The starting design is a 63-residue minibinder that lays its second and third helices against a DUF3231 family protein from Mesobacillus. All structures and effects on binding described here are model predictions, with nothing measured at the bench.

Target: MDMENNHVHIKLTTAEIATLWRTYIQNTAVRCFYKYFLQYLQDEEIKSIIKETVVLVETVIGKVETIFEKENFPIPKGFSDKDIDLSAPALYTDLFALSFLYRGGQVIIPQYANTLSRVTRIDIYNFYGVFKQ

Starting binder: PPIDDFPEIVREIANSENFVDNIFDIIDVFTDVFIEADSEEEVEYILEQFEEYKEALDEYFSQ

Structure prediction before any mutation:
């Protein structure tokens, strides 16, 4: 028994930490893109979808931060508006934003499902399992 | 590959019609290296290199 008095604390594996790191970095980057798109999008239905997605993204970021804090792993700085200032004109159509939403779903959700095969701790398994719905 | 090569990578991303996929691809490259890290020192190095990549990206988009 360690410092928690009544529990055996099983450390995160390097693969678990790296996968959580990827989740954090990806979601901070996605958050920057979505915040930027909301400044330029004209289609209210697309904007509504992005606003809902940002809520989920911020929830995921916060949950990963909580896990890192409990495990004494330094929280990565991630992407912020300072790192991704997308001023280039070629990136700013409603069609581009819709393509981004579609590609994000095709890349990120399968990665979470694939991660379940690499996870040994039940709390991390449950974290990624939530996204099956 | 050293992080000093990333200004060229960032330029290719900015000029690519697959810009979103290239960002995810770079994150996956760093993740693959991170998964294989054998020490806290190697993890710290990887994270420092990622911060340098982000700084290069920010400078590219800010010009």
């Amino acid at each position: 028994m360690d410092m928690e008095n009544n529990h055996v604390h099983i450390k995160l594996t390097t693969a678990e930490i790296a996968t959580l790191w990827r989740t954090y970095i990806q979601n901070t980057a996605v958050r920057c893109f979505y915040k930027y798109f909301l400044q330029y999008l004209q289609d209210e239905e697309i904007k509504s979808i992005i606003k809902e997605t940002v809520v989920l993204v911020e929830t995921v970021i916060g949950k990963v931060e909580t896990i890192f804090e409990k495990e004494n792993f330094p929280i990565p700085k991630g992407f912020s508006d300072k790192d991704i200032d997308l001023s280039a004109p070629a990136l700013y159509t409603d069609l581009f934003a819709l393509s981004f939403l579609y590609r994000g779903g095709q890349v990120i959700i399968p990665q979470y499902a694939n991660t379940l095969s690499r996870v040994t701790r039940i709390d991390i398994y449950n974290f990624y399992g939530v996204f099956k719905q | 590959p050293p992080i000093d090569d990333f200004p060229e990578i960032v330029r290719e991303i900015a000029n690519s019609e697959n810009f979103v996929d290239n960002i995810f691809d770079i994150i996956d490259v760093f993740t693959d290296v991170f998964i294989e890290a054998d020490s806290e020192e190697e993890v710290e190095y990887i994270l420092e290199q990622f911060e340098e990549y982000k700084e290069a990206l920010d400078e590219y988009f800010s010009q």

Helix 2 runs across the target's helices, from Phe96 and Phe100 at one end to Thr14 and Ala15 at the other, forming salt bridges with Arg103 and Arg22. Helix 3 lies against the target's Trp21 and the stretch from Gly78 to Leu86. Mutations are always in the binder, and each variant is compared with the working design, meaning the best so far.

## Variant 1: position 35

Ile35→Asp replaces a side chain resting on target Ala15. Computed binding goes down sharply. The aspartate still touches Ala15 and forms a salt bridge with target Arg118, but that probably does not repay the cost of stripping water from a carboxylate beside a nonpolar surface.

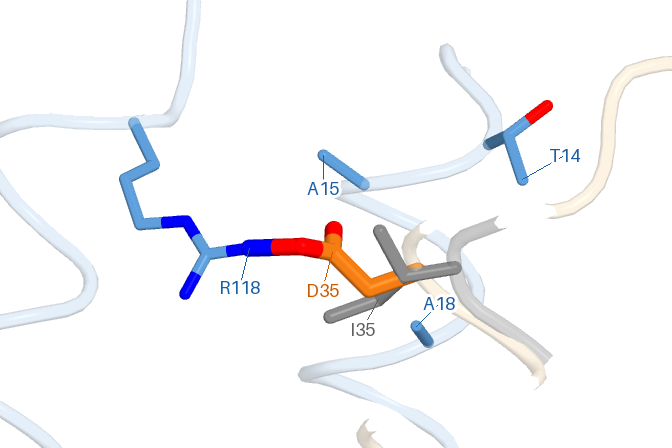
Ile35→Asp, with the old side chain gray, the new one orange, and target Thr14, Ala15, Ala18 and Arg118 blue. Each close-up shows one of several predicted models, with close polar atoms joined by dashes; the discussion ignores those that don't recur across predictions.

## Variant 2: positions 34, 50, 51 and 57

This variant combines Phe34→Tyr, Phe50→Ala, Glu51→Phe and Leu57→Gly. Phe34 covers target Thr14, Ile17, Ala18 and Trp21, and Phe50 covers Trp21, Ile25 and Phe79. Glu51 grazes target Lys77, while Leu57 grazes Phe79 and Asp83.

The set is computed to be very unfavorable, with no reliable docking. Losing the Phe50 ring and putting flexible glycine in a helix are both plausible causes.

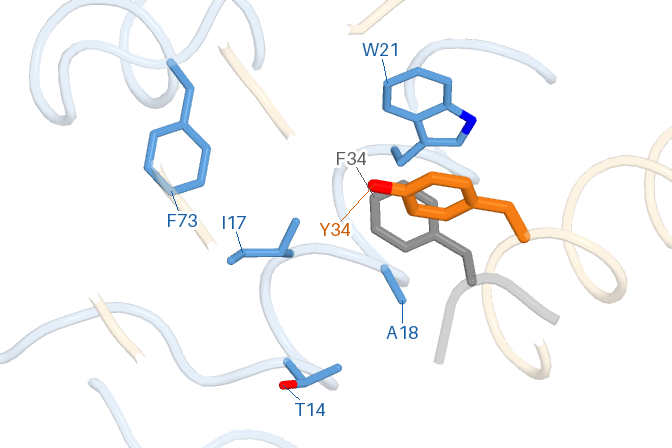
Phe34→Tyr beside target Thr14, Ile17, Ala18 and Trp21.

## Variant 3: positions 28 and 47

Asp28→Tyr changes a residue that pairs with target Arg22 and hydrogen-bonds to Gln111, while Leu47→Val shortens one touching target Trp21. Computed binding goes far down, and the binder's placement becomes uncertain. Tyrosine may be too bulky for this polar site, or valine too short.

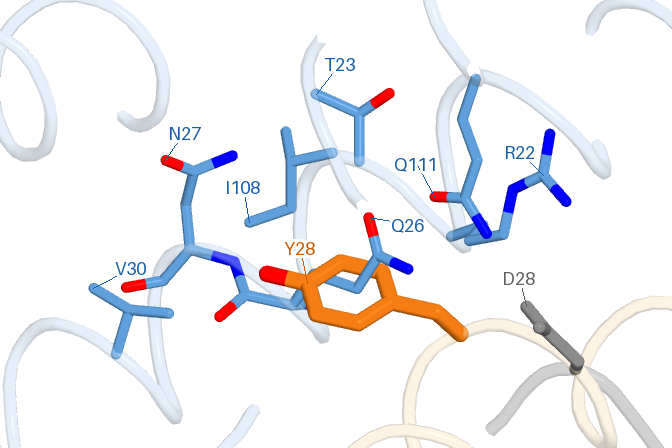
Asp28→Tyr, overlaid on the earlier pose, near target Arg22, Gln26 and Gln111.

## Variant 4: positions 17, 19, 30 and 31

The mutations are Glu17→Arg, Phe19→Val, Phe30→Tyr and Thr31→Ile. The first two positions have no stable target contact, while Phe30 touches target Trp21 and Thr31 touches Arg22. Together they are computed to be strongly unfavorable. No dependable pose emerges, so the contacts cannot identify a cause.

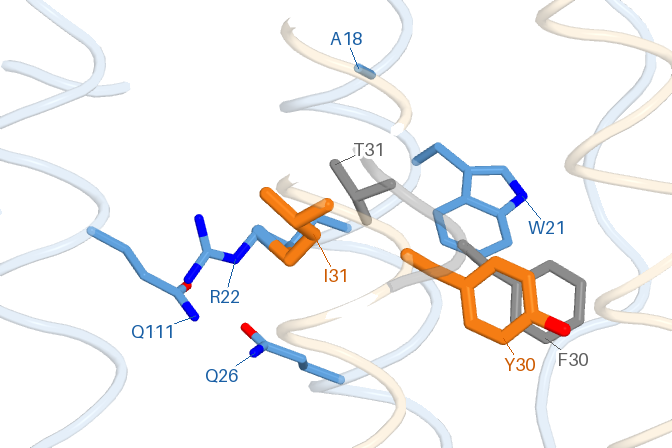
Thr31→Ile and Phe30→Tyr near target Ala18, Trp21 and Arg22.

## Variant 5: position 20

Val20→Ile enlarges a side chain lying against target Phe96 and Phe100. Computed binding goes up, and this becomes the working design. Isoleucine keeps both contacts and also reaches target Tyr92, so the extra carbon probably fills this aromatic patch better.

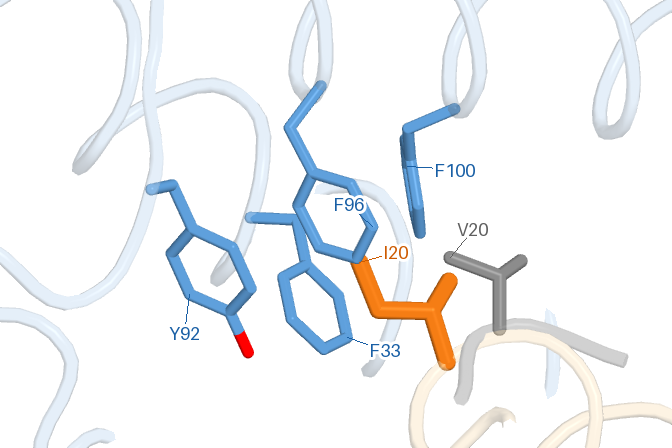
Val20→Ile among target Phe33, Tyr92, Phe96 and Phe100.

## Variant 6: positions 28 and 58

Asp28→Asn neutralizes the partner of target Arg22 and Gln111, and Asp58→Ser removes a negative charge close to target Asp83. Computed binding holds about level, and neither is kept. Asn28 hydrogen-bonds to both old partners, and Ser58 to the backbone of target Lys82. A lost salt bridge and relieved repulsion may cancel out.

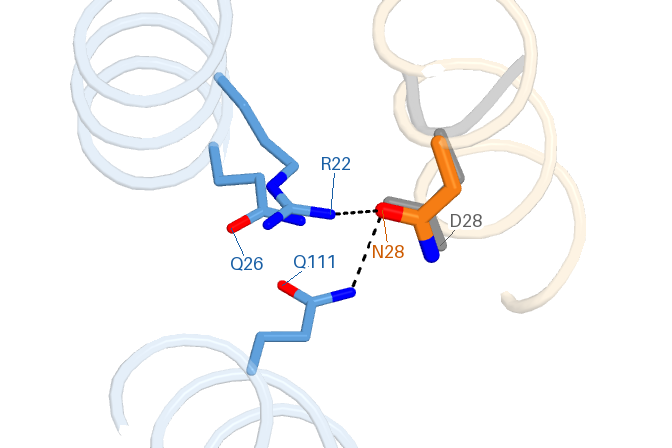
Asp28→Asn beside target Arg22, Gln26 and Gln111.

## Variant 7: positions 34 and 57

Phe34→Ala removes the ring from the patch between target Thr14 and Trp21, and Leu57→Lys charges a position touching target Phe79. The pair is computed to be highly unfavorable. Ala34 only skims Thr14 and Ala18, Lys57 finds no lasting partner, and the binder shifts, probably because two hydrophobic supports are gone.

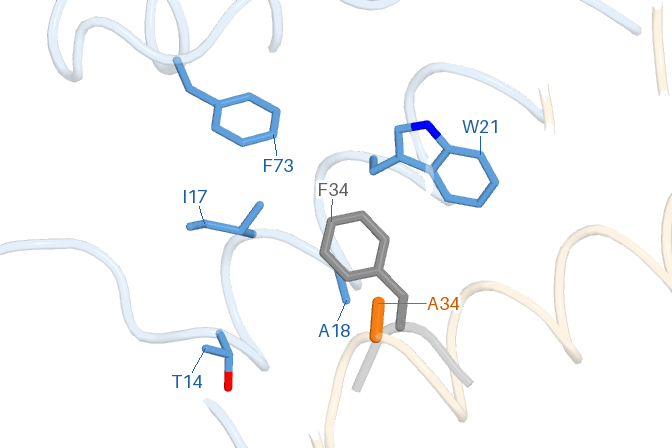
Phe34→Ala facing target Thr14, Ile17, Ala18 and Trp21.

## Variant 8: positions 33, 34, 58 and 61

Here Val33→Ala and Phe34→Ile accompany Asp58→Ser and Phe61→Ser. Val33 has no regular target partner, Phe34 fills its usual patch, Asp58 lies near target Asp83, and Phe61 now touches target Ile84 and Leu91.

Computed binding goes down steeply. Ile34 reaches only target Ala18 and Trp21, and neither serine holds a contact. Reduced hydrophobic coverage is a likely cause.

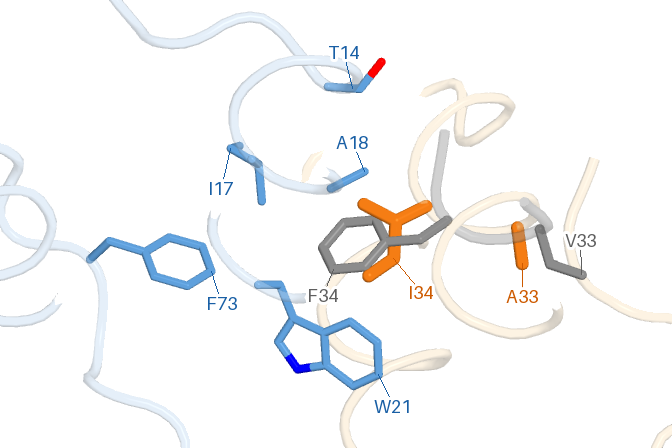
Phe34→Ile and Val33→Ala near target Thr14, Ile17, Ala18 and Trp21.

## Variant 9: positions 20 and 27

Ile20→Leu reshapes the contact with target Tyr92, Phe96 and Phe100, while Ile27→Trp enlarges a residue set against target Arg22, Ile25 and Gln26. The result is computed to be very unfavorable, without a trustworthy pose. The large indole may not fit between the helices, though leucine could contribute too.

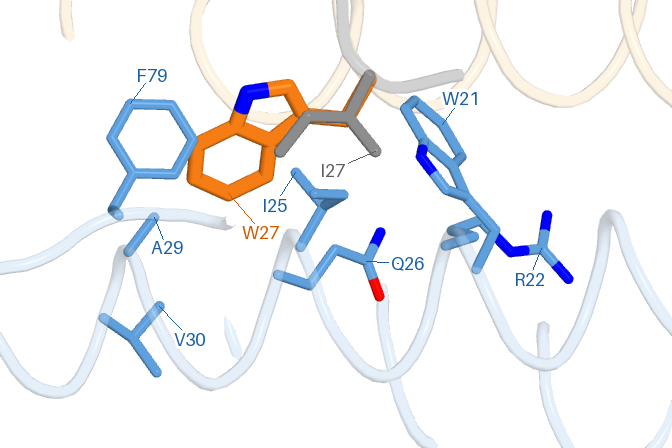
Ile27→Trp near target Arg22, Ile25, Gln26 and Phe79.

## Variant 10: positions 30, 35, 51 and 62

Phe30→Thr and Ile35→Ala shrink residues touching target Trp21 and Ala15, respectively. Alongside them, Glu51→Gln alters a light contact with target Lys77, and Ser62→His a position with no steady partner.

Computed binding goes up, so all four enter the working design. Thr30 and Ala35 retain their contacts, Gln51 hydrogen-bonds to the Lys77 backbone, and His62 meets target Asp85. Smaller side chains may let helix 2 settle better, but the credit cannot be divided.

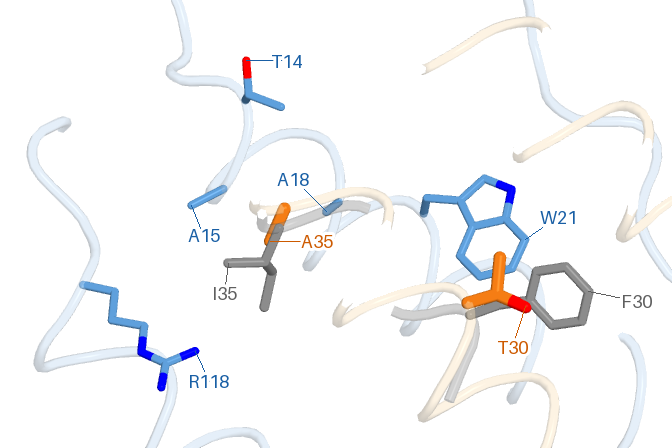
Ile35→Ala and Phe30→Thr near target Ala15, Ala18 and Trp21.

## Variant 11: positions 24 and 35

Phe24→Lys replaces a ring lying on target Gln26, Val30 and Phe100, and Ala35→Ile restores the original residue over target Ala15. This time computed binding goes down. Ile35 still touches Ala15, but Lys24 makes no stable contact, and binder Asp28 loses its salt bridge. The missing aromatic packing is a likely contributor.

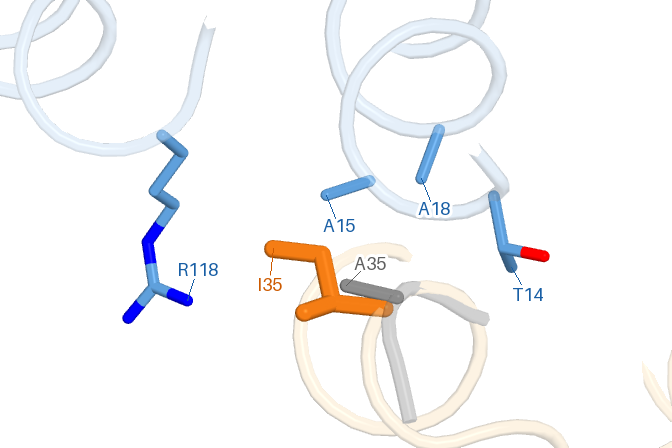
Ala35→Ile near target Thr14, Ala15 and Arg118.

## Variant 12: positions 30, 33, 34 and 62

The changes are Thr30→Ile, Val33→Ala, Phe34→Leu and His62→Asn. Thr30 touches target Trp21, Val33 has no steady partner, Phe34 spans target Thr14 to Trp21, and His62 touches target Asp85.

The combination is computed to be unfavorable. Ile30 keeps Trp21, but Asn62 lets go of Asp85, and Leu34 misses Thr14 and Ile17. Leucine seems to lack the ring's reach.

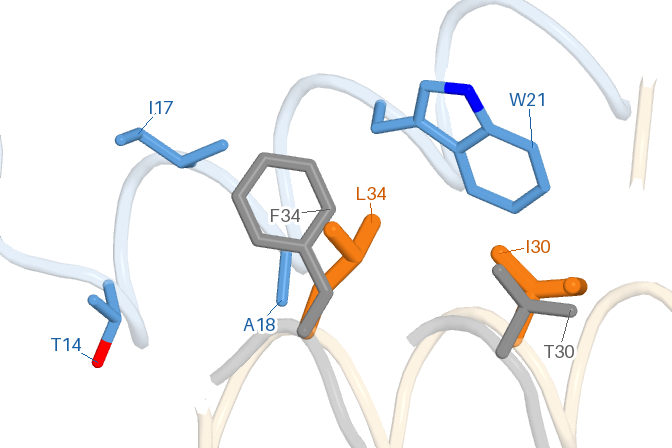
Phe34→Leu and Thr30→Ile beside target Thr14, Ile17, Ala18 and Trp21.

## Variant 13: positions 20 and 62

Ile20→Val trims a residue now touching target Phe33, Tyr92, Phe96 and Phe100, and His62→Asn changes the contact with target Asp85. Computed binding stays much the same, and the working design stands. Val20 keeps only Phe33 and Phe100, and Asn62 has no stable partner. These losses do not explain the tie, which suggests isoleucine's advantage depends on context.

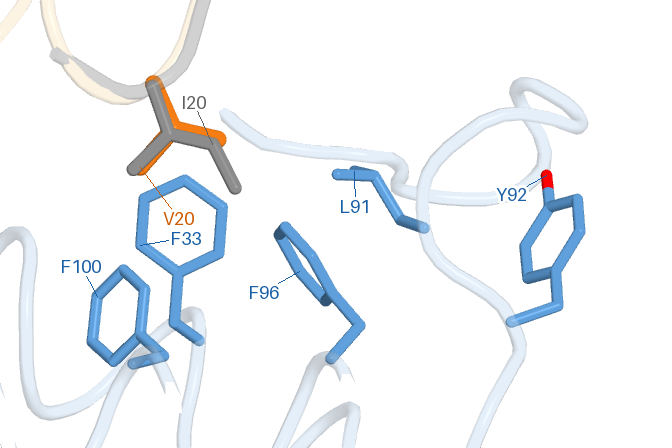
Ile20→Val among target Phe33, Tyr92, Phe96 and Phe100.

## Variant 14: positions 30 and 54

Thr30→Tyr puts a ring back beside target Trp21. Lys54→Arg swaps a residue that hydrogen-bonds to the target's Gly78 backbone, lies on Phe79 and pairs with Asp83. The two are computed to be unfavorable. Both new residues keep the old contacts, leaving the reason unclear.

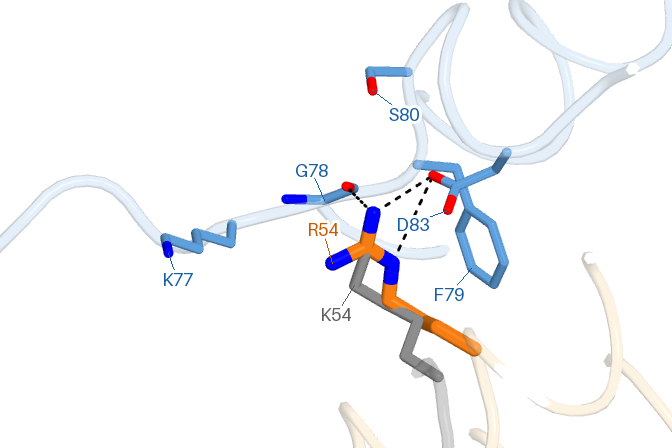
Lys54→Arg beside target Gly78, Phe79 and Asp83.

## Variant 15: position 34

Phe34→Glu introduces an acid where the ring covers target Thr14, Ile17, Ala18 and Trp21. Computed binding goes down heavily, and no convincing pose remains. This largely nonpolar patch presumably offers nothing to compensate a buried charge.

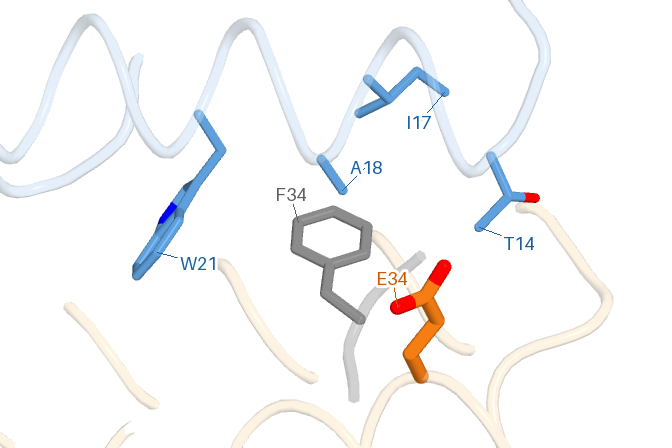
Phe34→Glu, overlaid on the earlier pose, facing target Thr14, Ile17, Ala18 and Trp21.

## Variant 16: positions 27 and 47

Ile27→Trp, against target Arg22, Ile25 and Gln26, now comes with Leu47→Met, against target Trp21. The pairing is computed to be strongly unfavorable, with uncertain docking. Both Trp27 variants behave this way, which suggests crowding, although neither tests tryptophan alone.

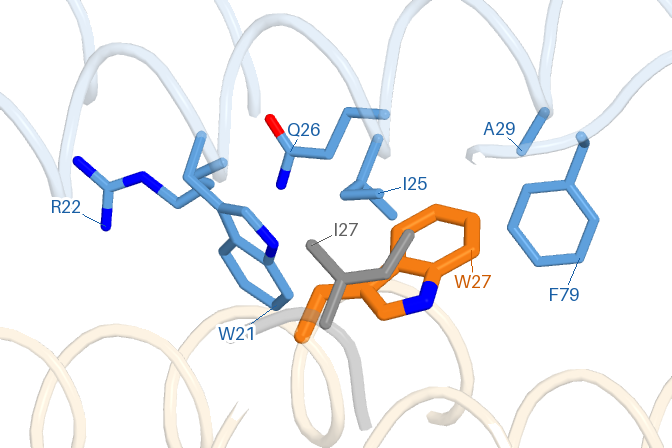
Ile27→Trp near target Trp21, Arg22, Ile25 and Gln26.

## Variant 17: positions 28 and 61

Asp28→Asn again alters the partner of target Arg22 and Gln111, this time with Phe61→Ser, whose ring now only brushes target Asp85. Computed binding goes up, and both join the working design.

Asn28 hydrogen-bonds to target Gln26 and Gln111, while Ser61 makes no steady contact. Binder Phe24, Ile27 and Leu57 gain packing on target Ala29, Phe79 and Asp83, respectively, suggesting a snugger fit. Since Asn28 was part of a neutral pair earlier, it cannot take sole credit.

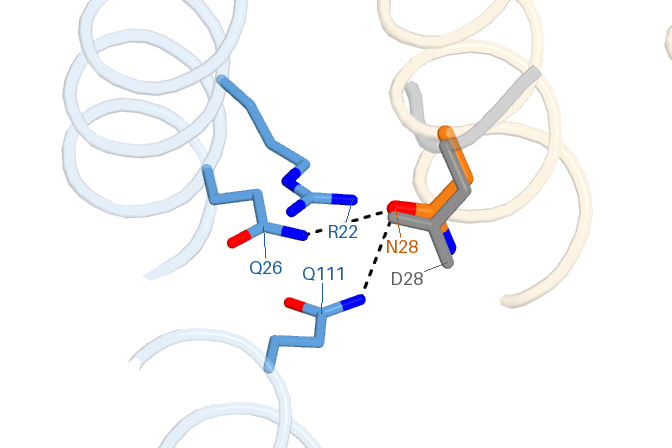
Asp28→Asn among target Arg22, Gln26 and Gln111.

## Variant 18: position 34

Phe34→Ile is tested alone on the patch formed by target Thr14, Ile17, Ala18 and Trp21. It is computed to be very unfavorable. Isoleucine loses its side-chain packing on Thr14 and Ile17, and binder Phe24 and Ile27 lose their newest contacts. Hydrophobicity alone appears insufficient without the broad, flat ring.

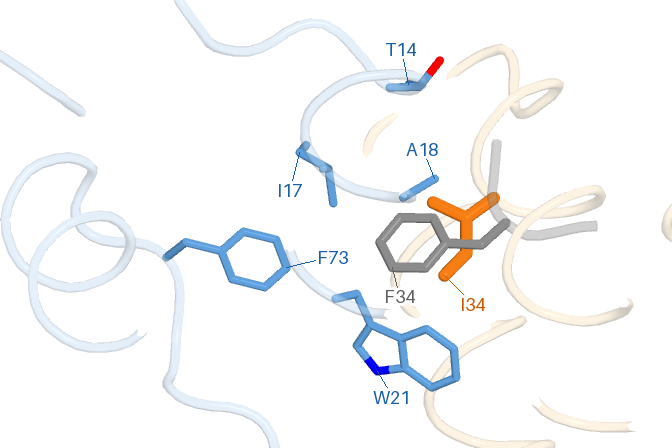
Phe34→Ile beside target Thr14, Ile17, Ala18 and Trp21.

## Variant 19: positions 21 and 23

Asp21→Tyr replaces the salt-bridge partner of target Arg103, and Ile23→Phe enlarges a residue touching target Phe33 and Phe79. Computed binding goes down by a wide margin. Tyr21 merely rests on Arg103, and Phe23 adds target Ala29, while binder Ile20, Phe24 and Ile27 each lose a contact. The missing charge pair, crowding, or both could be responsible.

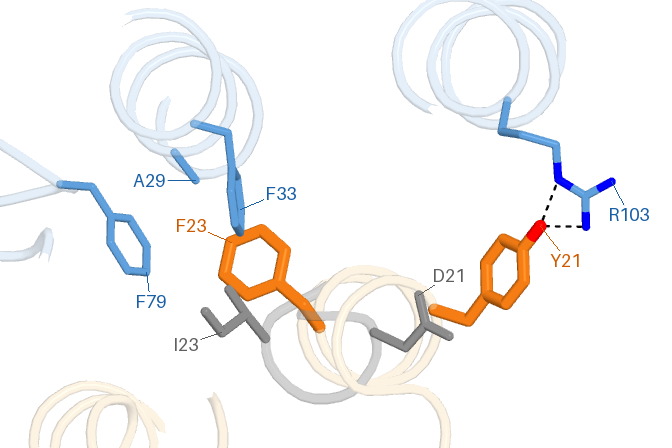
Ile23→Phe and Asp21→Tyr near target Ala29, Phe33, Phe79 and Arg103.

## What the target wants

The best design is variant 17, carrying Val20→Ile, Asp28→Asn, Phe30→Thr, Ile35→Ala, Glu51→Gln, Phe61→Ser and Ser62→His. Its computed binding is far above the starting design's, and its interface is predicted with confidence.

Final binder: PPIDDFPEIVREIANSENFIDNIFDIINVTTDVFAEADSEEEVEYILEQFQEYKEALDEYSHQ

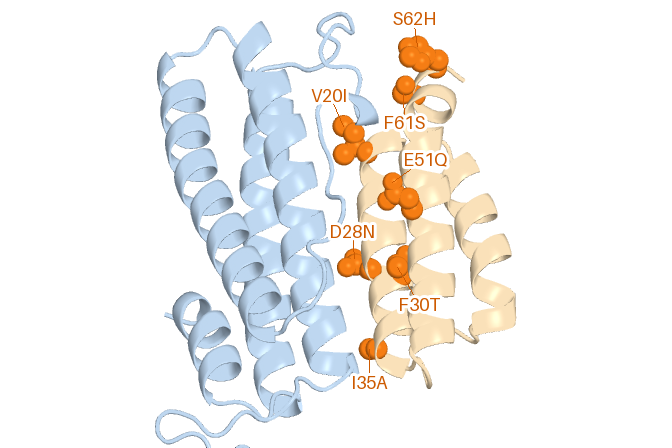
The final complex, with the target pale blue, the binder pale orange, and side chains that differ from the start as orange spheres.

The predictions most clearly favor phenylalanine at binder position 34, spanning target Thr14, Ile17, Ala18 and Trp21. They also favor a continuous hydrophobic face, with isoleucine or valine at 20 in the target's aromatic patch, Ile23, Phe24 and Ile27 along helix 2, and Leu47, Phe50 and Leu57 around target Trp21 and Phe79. Apart from 20 and 34, support for these positions comes from contacts and combined mutations.

Around that face, the favored design has Asp21 paired with target Arg103, Lys54 with target Asp83, and a compact hydrogen-bonding residue at 28 near target Gln111. Small side chains suit 30 and 35, and 61 needs no ring. The predictions argue against acids at 34 or 35 and smaller side chains at 34, and more tentatively against lysine at 24 or 57 and bulky aromatics at 21, 23, 27 or 28.